# Nanobody design review: a bacterial DUF3791 domain-containing protein

Target, a bacterial DUF3791 domain-containing protein: MNMNEQQQILFMQIRILRMASERFNLSLKETAQLFKKCDALKYIRECFGIFHVEGDEAVFDDIKDYLKIKGAAV

Starting nanobody, numbered sequentially along its chain: QVQLVESGGGLVQAGGSLRLSCAASGRLLRTMTYGWYRQAPGKQRELVAAISAGGITDYGDFVKGRFTISRGNAKNTVYLQMNSLSVEDTAVYYCAAGLPPLRGVGFRSPSDVDYWGQGTQVTVSS

In silico complex, binder last:
């Protein structure tokens, strides 16, 4: 994985985190804690090959489903 | 919710081949790790093969190069090509799916599986 791809992953992680904060009515800090508990940032990183061609709304829908499966009340 | 439906099981003579298929439907299908487990009567389920979304595979030690797991282009169908079958391969074969994180393909324990299929019987006659 090259440095440009690492930046793209980080930007996606940030964008999805901000979307989740808005959609779940949680602060950014609370959302980050939820993502850490469920390993959601690692999930985004490991699935970037799939996610980067989808668009952010589709990725967010997948992350919401992922969080539910990991036990989050979202 | 994810549903897994197996097909391709049946009766085959020792030394023969079978190809199992698993069709997945539901959510998060493309990011799943899929696998095949088997269970013979009186035994516990054991990993046969696993494949990550990125195509990384793992096999149970008893496979010894005889079986090959693969996934279709849409990543919603999983296959198990079984060659050189012996009577010890007789079992119910289950399709299994789990969500990453994908480090080390976490399918070695049945407790790592999030979704199970109904199973398909494979019977190898001598």
């Amino acid at each position: 994985m090259n440095m440009n791809e690492q930046q793209q992953i980080l930007f996606m992680q940030i964008r999805i985190l901000r979307m989740a904060s808005e959609r779940f009515n949680l602060s950014l800090k609370e959302t980050a804690q939820l993502f850490k508990k469920c390993d959601a940032l690692k999930y985004i990183r490991e699935c970037f090959g799939i996610f980067h061609v989808e668009g952010d709304e589709a990725v967010f829908d997948d992350i919401k489903d992922y969080l539910k499966i990991k036990g989050a009340a979202v | 919710q994810v549903q897994l439906v197996e097909s391709g099981g049946g009766l085959v003579q020792a030394g023969g081949s079978l190809r199992l298929s698993c069709a997945a439907s539901g959510r998060l299908l493309r990011t799943m790790t899929y696998g095949w487990y088997r269970q013979a009567p009186g035994k516990q389920r054991e990993l046969v093969a696993a494949i990550s979304a990125g195509g990384i595979t793992d096999y149970g030690d008893f496979v010894k190069g005889r079986f090959t797991i693969s996934r279709g282009n849409a990543k919603n169908t999983v296959y198990l090509q079984m060659n050189s079958l012996s009577v010890e391969d007789t079992a119910v074969y289950y399709c299994a799916a789990g969500l990453p994180p994908l480090r080390g393909v976490g399918f070695r324990s049945p407790s790592d599986v999030d979704y199970w299929g109904q199973g398909t019987q494979v019977t190898v006659s001598s």

Nothing here was assayed; the structures and the effects on binding are all model predictions.

## Mutant 1: P101R

The predicted consequence of P101R for complex formation is a loss. In the starting nanobody, P101 of CDR3 rests against the target's K42. The mutant cannot be placed reliably on the target, so its contacts are unknown. Arginine would bring a positive charge beside that lysine and remove proline's restraint on the loop, and either could be costly. The starting design remains the current lead.

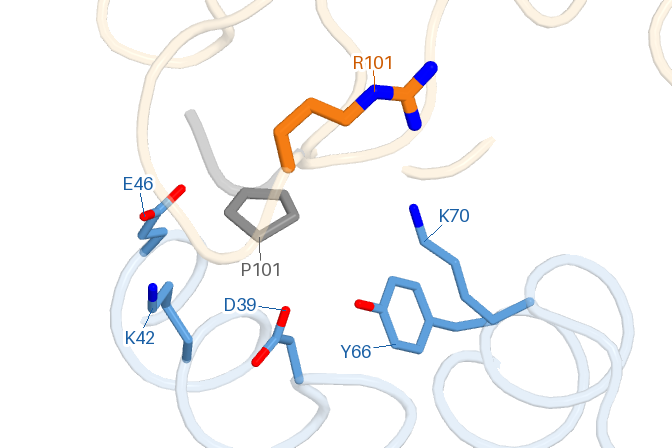
P101R laid onto the earlier design's pose, with the old side chain gray, the new one orange and target residues, including D39, K42 and E46, blue. In every panel, a dashed line is a polar contact in that particular model; the discussion ignores those that don't recur across predictions.

## Mutant 2: T31W, L102A and Y115I

With T31W, L102A and Y115I, the nanobody is predicted to grip the target far worse. In the current lead, T31 of CDR1 hydrogen-bonds to the target's Y43 and nestles against Y43, C47 and F51. In CDR3, L102 meets the target's E46, and Y115 only grazes its I69.

No dependable binding arrangement emerges for the mutant. Tryptophan may be too large for threonine's site, but the three substitutions cannot be judged separately. None is kept.

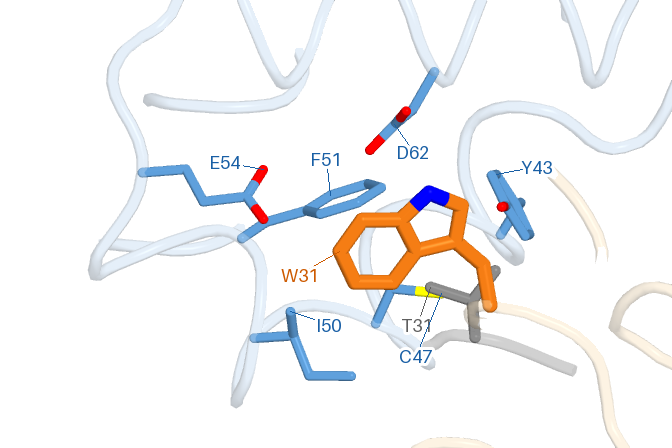
T31W with target residues including Y43, C47, I50 and F51.

## Mutant 3: L28Y

According to the structural model, L28Y decreases binding to the target. L28 of CDR1 lies along a target helix, touching D62, D65 and Y66. Where the tyrosine would sit is uncertain, though its longer, rigid side chain may fit this surface less well. Leucine stays.

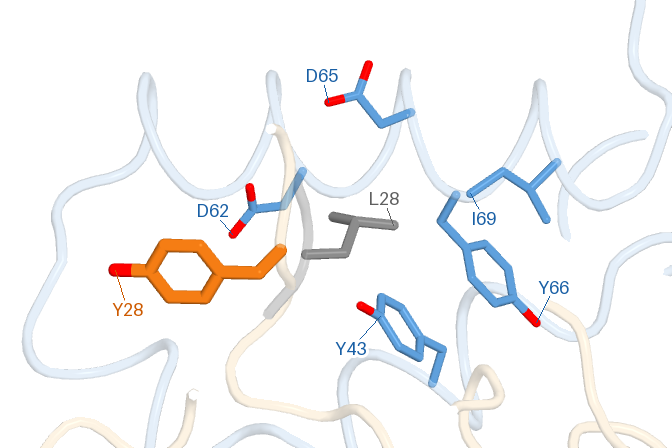
L28Y laid onto the earlier design's pose, with the target's D62, D65, Y66 and I69.

## Mutant 4: T31R

For the T31R mutant, the predicted affinity declines sharply. The substitution removes the small side chain that hydrogen-bonds to the target's Y43 and fits against C47 and F51, and the model finds no convincing complex without it. A long, charged residue probably cannot be accommodated in this largely nonpolar site. Threonine is retained.

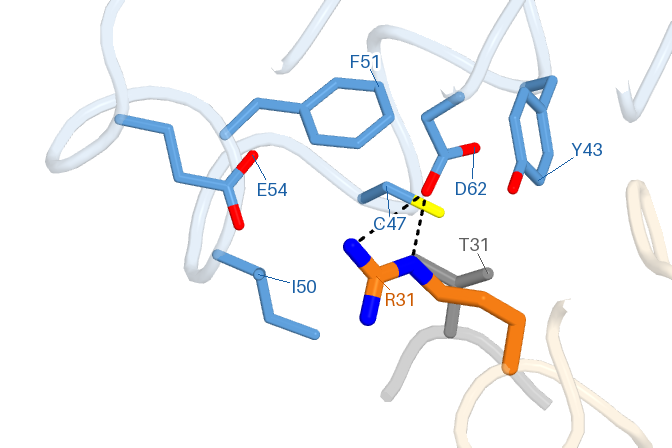
T31R with the target's Y43, C47, F51 and E54.

## Mutant 5: R30W

Built from the current lead, the R30W mutant is predicted to be the weaker binder. R30 of CDR1 forms a salt bridge with E54, in a target loop. Tryptophan cannot supply that charge pairing, and its stiff rings may be unable to pack well enough to compensate, although the mutant's placement is too uncertain to tell. The current lead is unchanged.

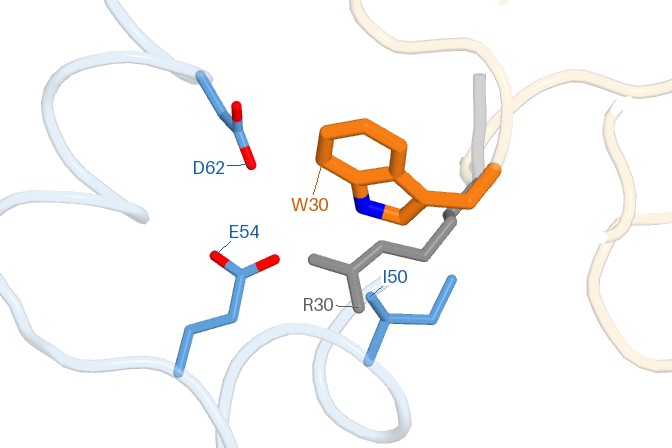
R30W with the target's I50, E54 and D62.

## Mutant 6: P100D

The modelled interface of P100D is likely far worse than that of the current lead. P100 of CDR3 lies against the target's Y43, and proline rings generally pair well with aromatic ones. The mutant has no well-defined position on the target. Aspartate plausibly both loosens the loop and puts a charge where nonpolar contact is preferred, so proline stays.

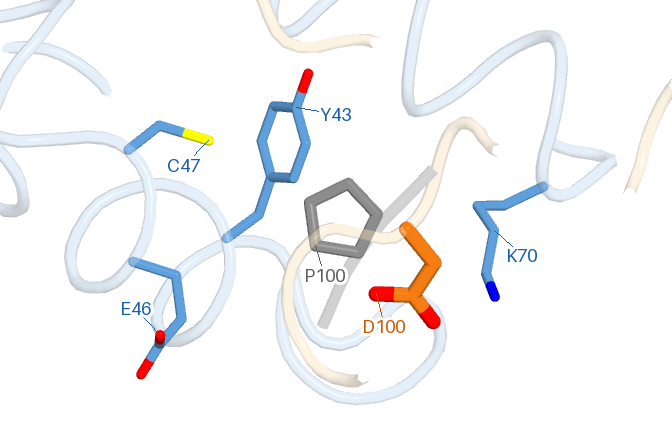
P100D with the target's Y43, E46, C47 and K70.

## Mutant 7: L29P

For complex formation, L29P brings a predicted gain. L29 of CDR1 has no consistent contact with the target, whereas proline sits against the target's helical residues D62, D65 and I69. The backbone of the nanobody's R30 also gains a hydrogen bond to the target's D62, and D114 and Y115 of CDR3 settle against the target's I69.

Proline restricts the backbone and may hold CDR1 in a shape that matches the helix, which would explain why contacts form beyond the substituted residue. This mutant becomes the current lead.

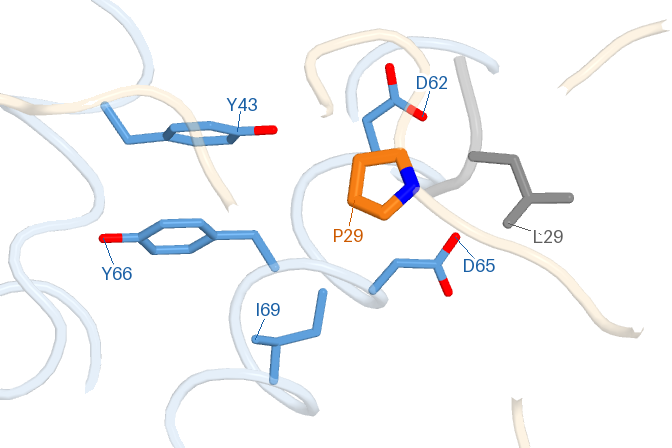
L29P, with the old binder laid onto the new pose, beside the target's D62, D65 and I69.

## Mutant 8: L102D

With L102D, the nanobody is expected to grip the target worse. In the current lead, L102 of CDR3 leans on the target's K42 and Y43. Aspartate exchanges that packing for a salt bridge with K42, but also comes close to the target's negatively charged E46.

Elsewhere, the nanobody's R30 gains packing against the target's E54, and its R27 is no longer near the like-charged K68 of the target. The lost leucine contacts and repulsion from E46 apparently outweigh these benefits. The L29P design remains the current lead.

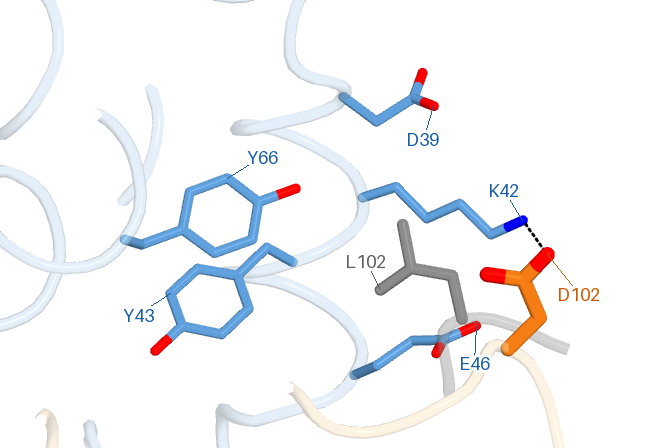
L102D with the target's D39, K42, Y43 and E46.

## Mutant 9: R30M

In the structural model, R30M increases binding to the target. Arginine at this CDR1 position forms salt bridges with the target's E54 and D62. Methionine gives up both, keeps the backbone hydrogen bond to D62, and fits among the target's I50, F51, E54, A58 and D62. The neighboring T31 now also reaches the target's I50.

The nanobody's P29 and L99 lose contact with the target's D62 and K70 respectively, and R27 is relieved of its closeness to the target's K68. Despite the acidic residues around it, the site for position 30 seems to prefer a flexible, nonpolar chain. The earlier result with tryptophan suggests that shape matters too. R30M joins L29P in the current lead.

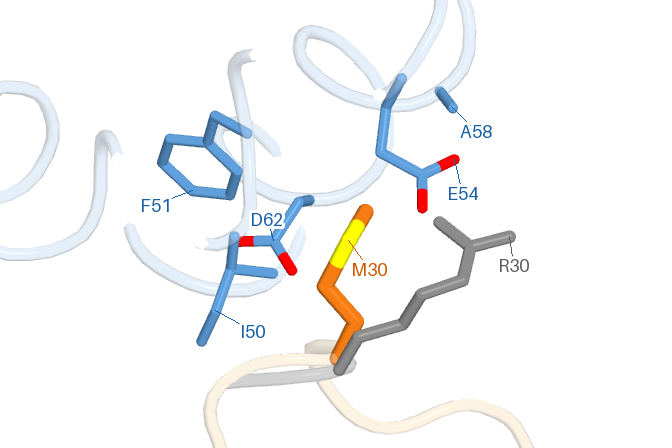
R30M with the target's I50, F51, E54, A58 and D62.

## Mutant 10: P29Y

For the P29Y mutant, the computed affinity falls steeply. P29 touches the target's D65 and I69, and with tyrosine in its place the model settles on no trustworthy complex. Proline has now outranked both leucine and tyrosine, which suggests that this position needs compactness or backbone restraint more than a large surface. It is retained.

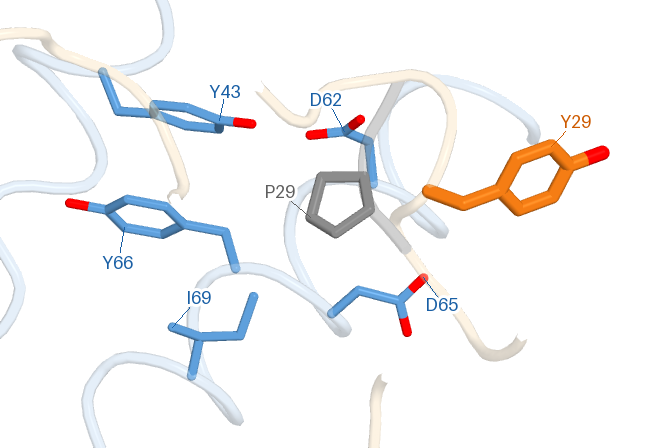
P29Y laid onto the earlier design's pose, with the target's D62, D65, Y66 and I69.

## Mutant 11: L102D, F107I and Y115F

The mutant combining L102D, F107I and Y115F, all in CDR3, is predicted to be a stronger binder than the current lead. L102 touches the target's D39, K42, Y43 and E46 and makes a backbone hydrogen bond to K42. Aspartate replaces these with a salt bridge to K42, this time without a close approach to E46. Position 107 has no lasting target contact in either form, and F115 lies against the target's I69 as tyrosine did. In CDR1, R27 gains contact with the target's D61, and M32 with its I69.

Removing the tyrosine hydroxyl may suit the nonpolar cluster around I69, but no single substitution can take the credit. L102D alone was unfavorable in mutant 8, so it may depend on its context or simply be offset by the others. All three pass into the current lead.

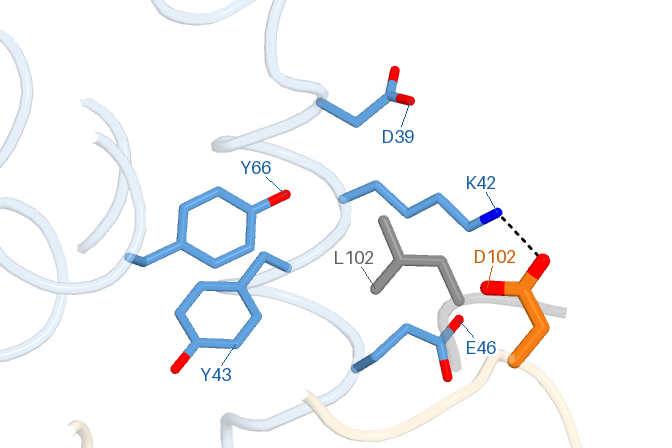
L102D with target residues including K42, Y43, E46 and Y66.

## Mutant 12: M30R, S52N and F115Y

With M30R, S52N and F115Y, the modelled interface is likely much poorer than that of the current lead. R30 keeps the backbone hydrogen bond and packing with the target's D62, but loses methionine's contacts with I50, F51, E54 and A58 and forms no salt bridge. Position 52 in CDR2 makes no steady contact either way, Y115 still meets the target's I69, and P29 regains the target's D62.

The lost packing at position 30 is the most visible explanation, though it is not tested alone here. The mutant is set aside.

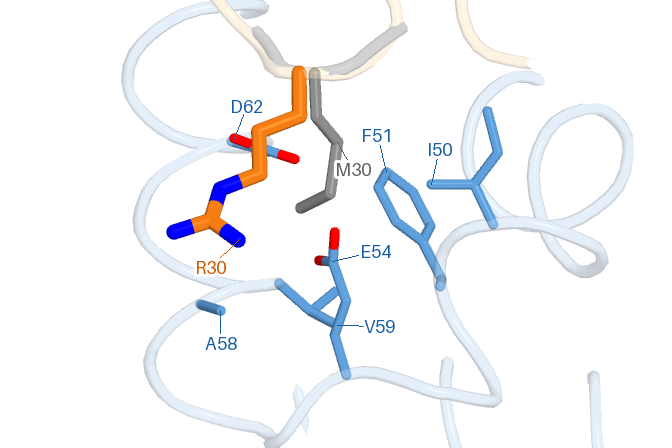
M30R with the target's I50, F51, E54, A58 and D62.

## Mutant 13: F115W

The predicted effect of F115W on complex formation is a large loss. Tryptophan still touches the target's I69, but the nanobody's M32 and D114 both lose their contacts with that residue. The larger ring may crowd its neighbors away from a side chain that all three otherwise share. Phenylalanine stays.

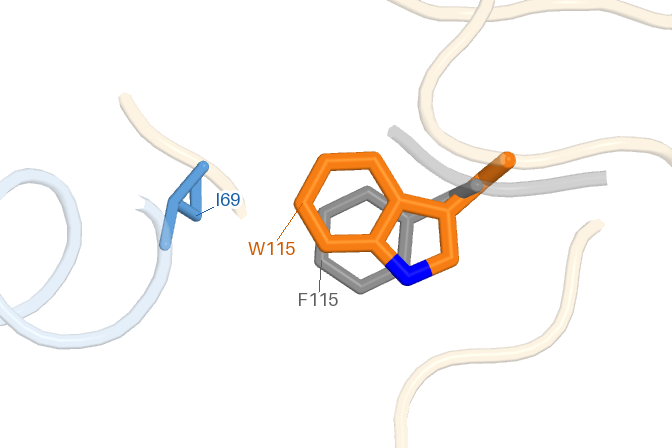
F115W with the target's I69.

## Mutant 14: T31L

With T31L, the nanobody's modelled grip on the target is far weaker. Threonine hydrogen-bonds to the target's Y43 and contacts Y43, C47, I50 and F51. Leucine has no hydroxyl for that bond, and touches Y43, E46 and C47 instead.

The disturbance spreads: the nanobody's M30 loses the target's F51, E54 and A58, and its D102 comes near the like-charged E46. A new contact between P29 and the target's Y66 evidently does not compensate. As with arginine, the extra bulk and the loss of the hydroxyl seem to unseat CDR1. T31 is retained.

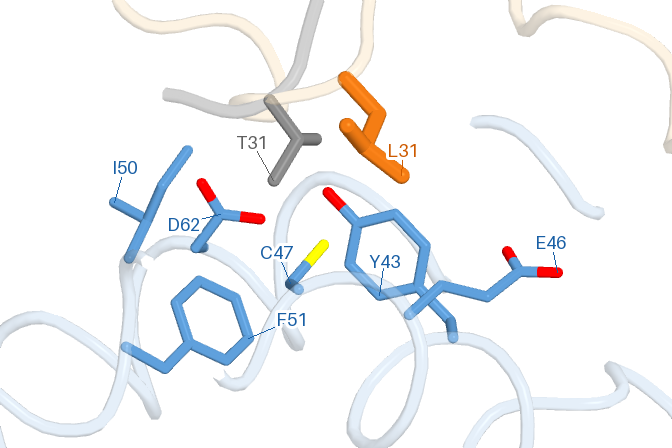
T31L with the target's Y43, E46, C47, I50 and F51.

## Mutant 15: P29N, T31H and M32Y

According to the model, P29N, T31H and M32Y together greatly decrease binding. In the current lead, these CDR1 residues span two parts of the target: P29 and M32 meet its I69, while T31 bonds to its Y43. The mutant cannot be positioned with confidence. Losing the proline or threonine would fit the earlier single substitutions, but the share of each, and of M32Y, is unknown. None is carried forward.

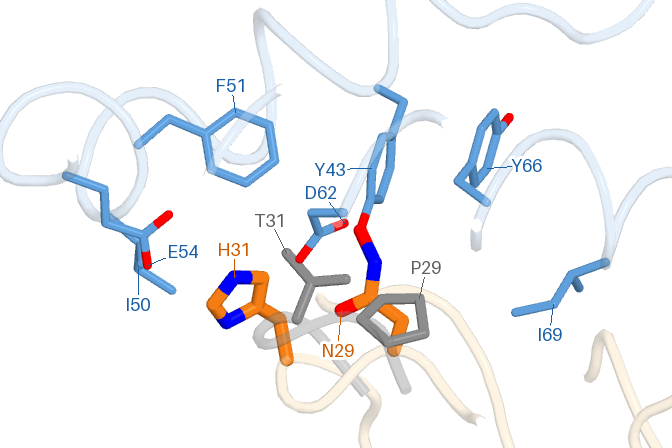
T31H and P29N with target residues including Y43, F51, D62 and I69.

## Mutant 16: M30R, G54L and F115Y

For the mutant with M30R, G54L and F115Y, the predicted affinity declines greatly. R30 forms salt bridges with the target's E54 and D62 and keeps the backbone hydrogen bond, yet it lacks methionine's packing against I50, F51, E54 and A58. The new L54 in CDR2 reaches the target's I50, Y115 stays on its I69, and P29 again touches its D62.

Charge pairs, which must displace water to form, seem a poor exchange for methionine's fit. However, this mutant shares both M30R and F115Y with mutant 12, so the tyrosine may also contribute. The current lead stands.

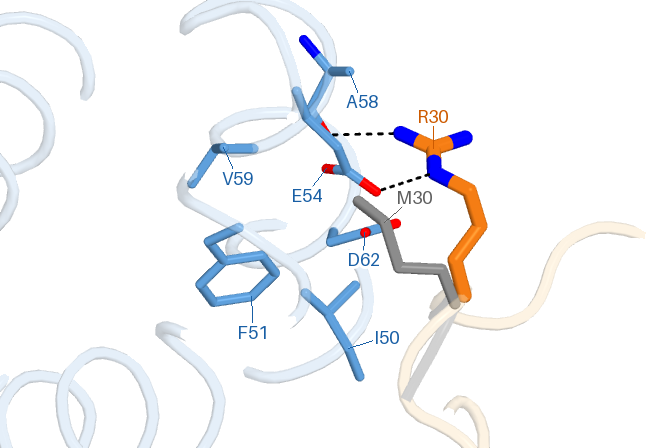
M30R with target residues including I50, F51, E54 and D62.

## The best design

Mutant 11 is the best overall and is predicted to bind far better than the starting nanobody, with a confidently modelled interface. It carries L29P, R30M, L102D, F107I and Y115F.

Its sequence: QVQLVESGGGLVQAGGSLRLSCAASGRLPMTMTYGWYRQAPGKQRELVAAISAGGITDYGDFVKGRFTISRGNAKNTVYLQMNSLSVEDTAVYYCAAGLPPDRGVGIRSPSDVDFWGQGTQVTVSS

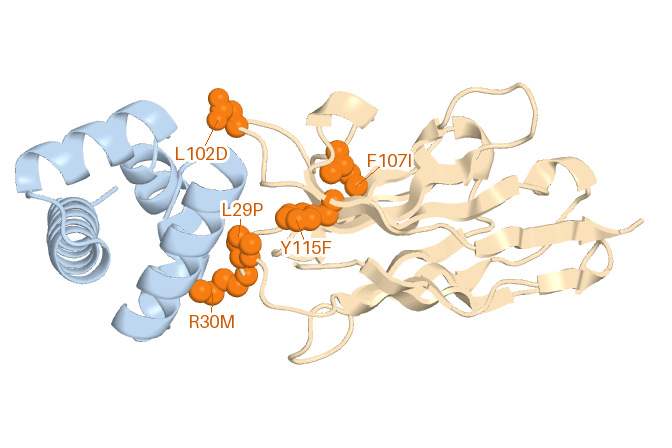
The whole final complex, with the target pale blue, the nanobody pale orange and the side chains that differ from the start as orange spheres.

## What this target wants from a binder

The predictions favor an interface centered on three consecutive CDR1 residues. Position 29 does best as a compact, rigid proline against the target's D65 and I69. Position 30 suits a flexible, nonpolar methionine that reaches the target's I50, F51 and A58 while its backbone bonds to D62. Position 31 favors a small threonine that hydrogen-bonds to the target's Y43.

Around this core, the favored design keeps P100 against the target's Y43, and gathers M32, L99, D114 and F115 around the target's I69. Its R27 and D102 form salt bridges with the target's D65 and K42 respectively, though neither is shown to help on its own.

The predictions argue against larger residues at 31, tyrosine at 28 or 29, tryptophan at 30 or 115, and charged replacements for the prolines at 100 and 101. They also caution against trading close nonpolar packing for a salt bridge, even where the target offers an opposite charge.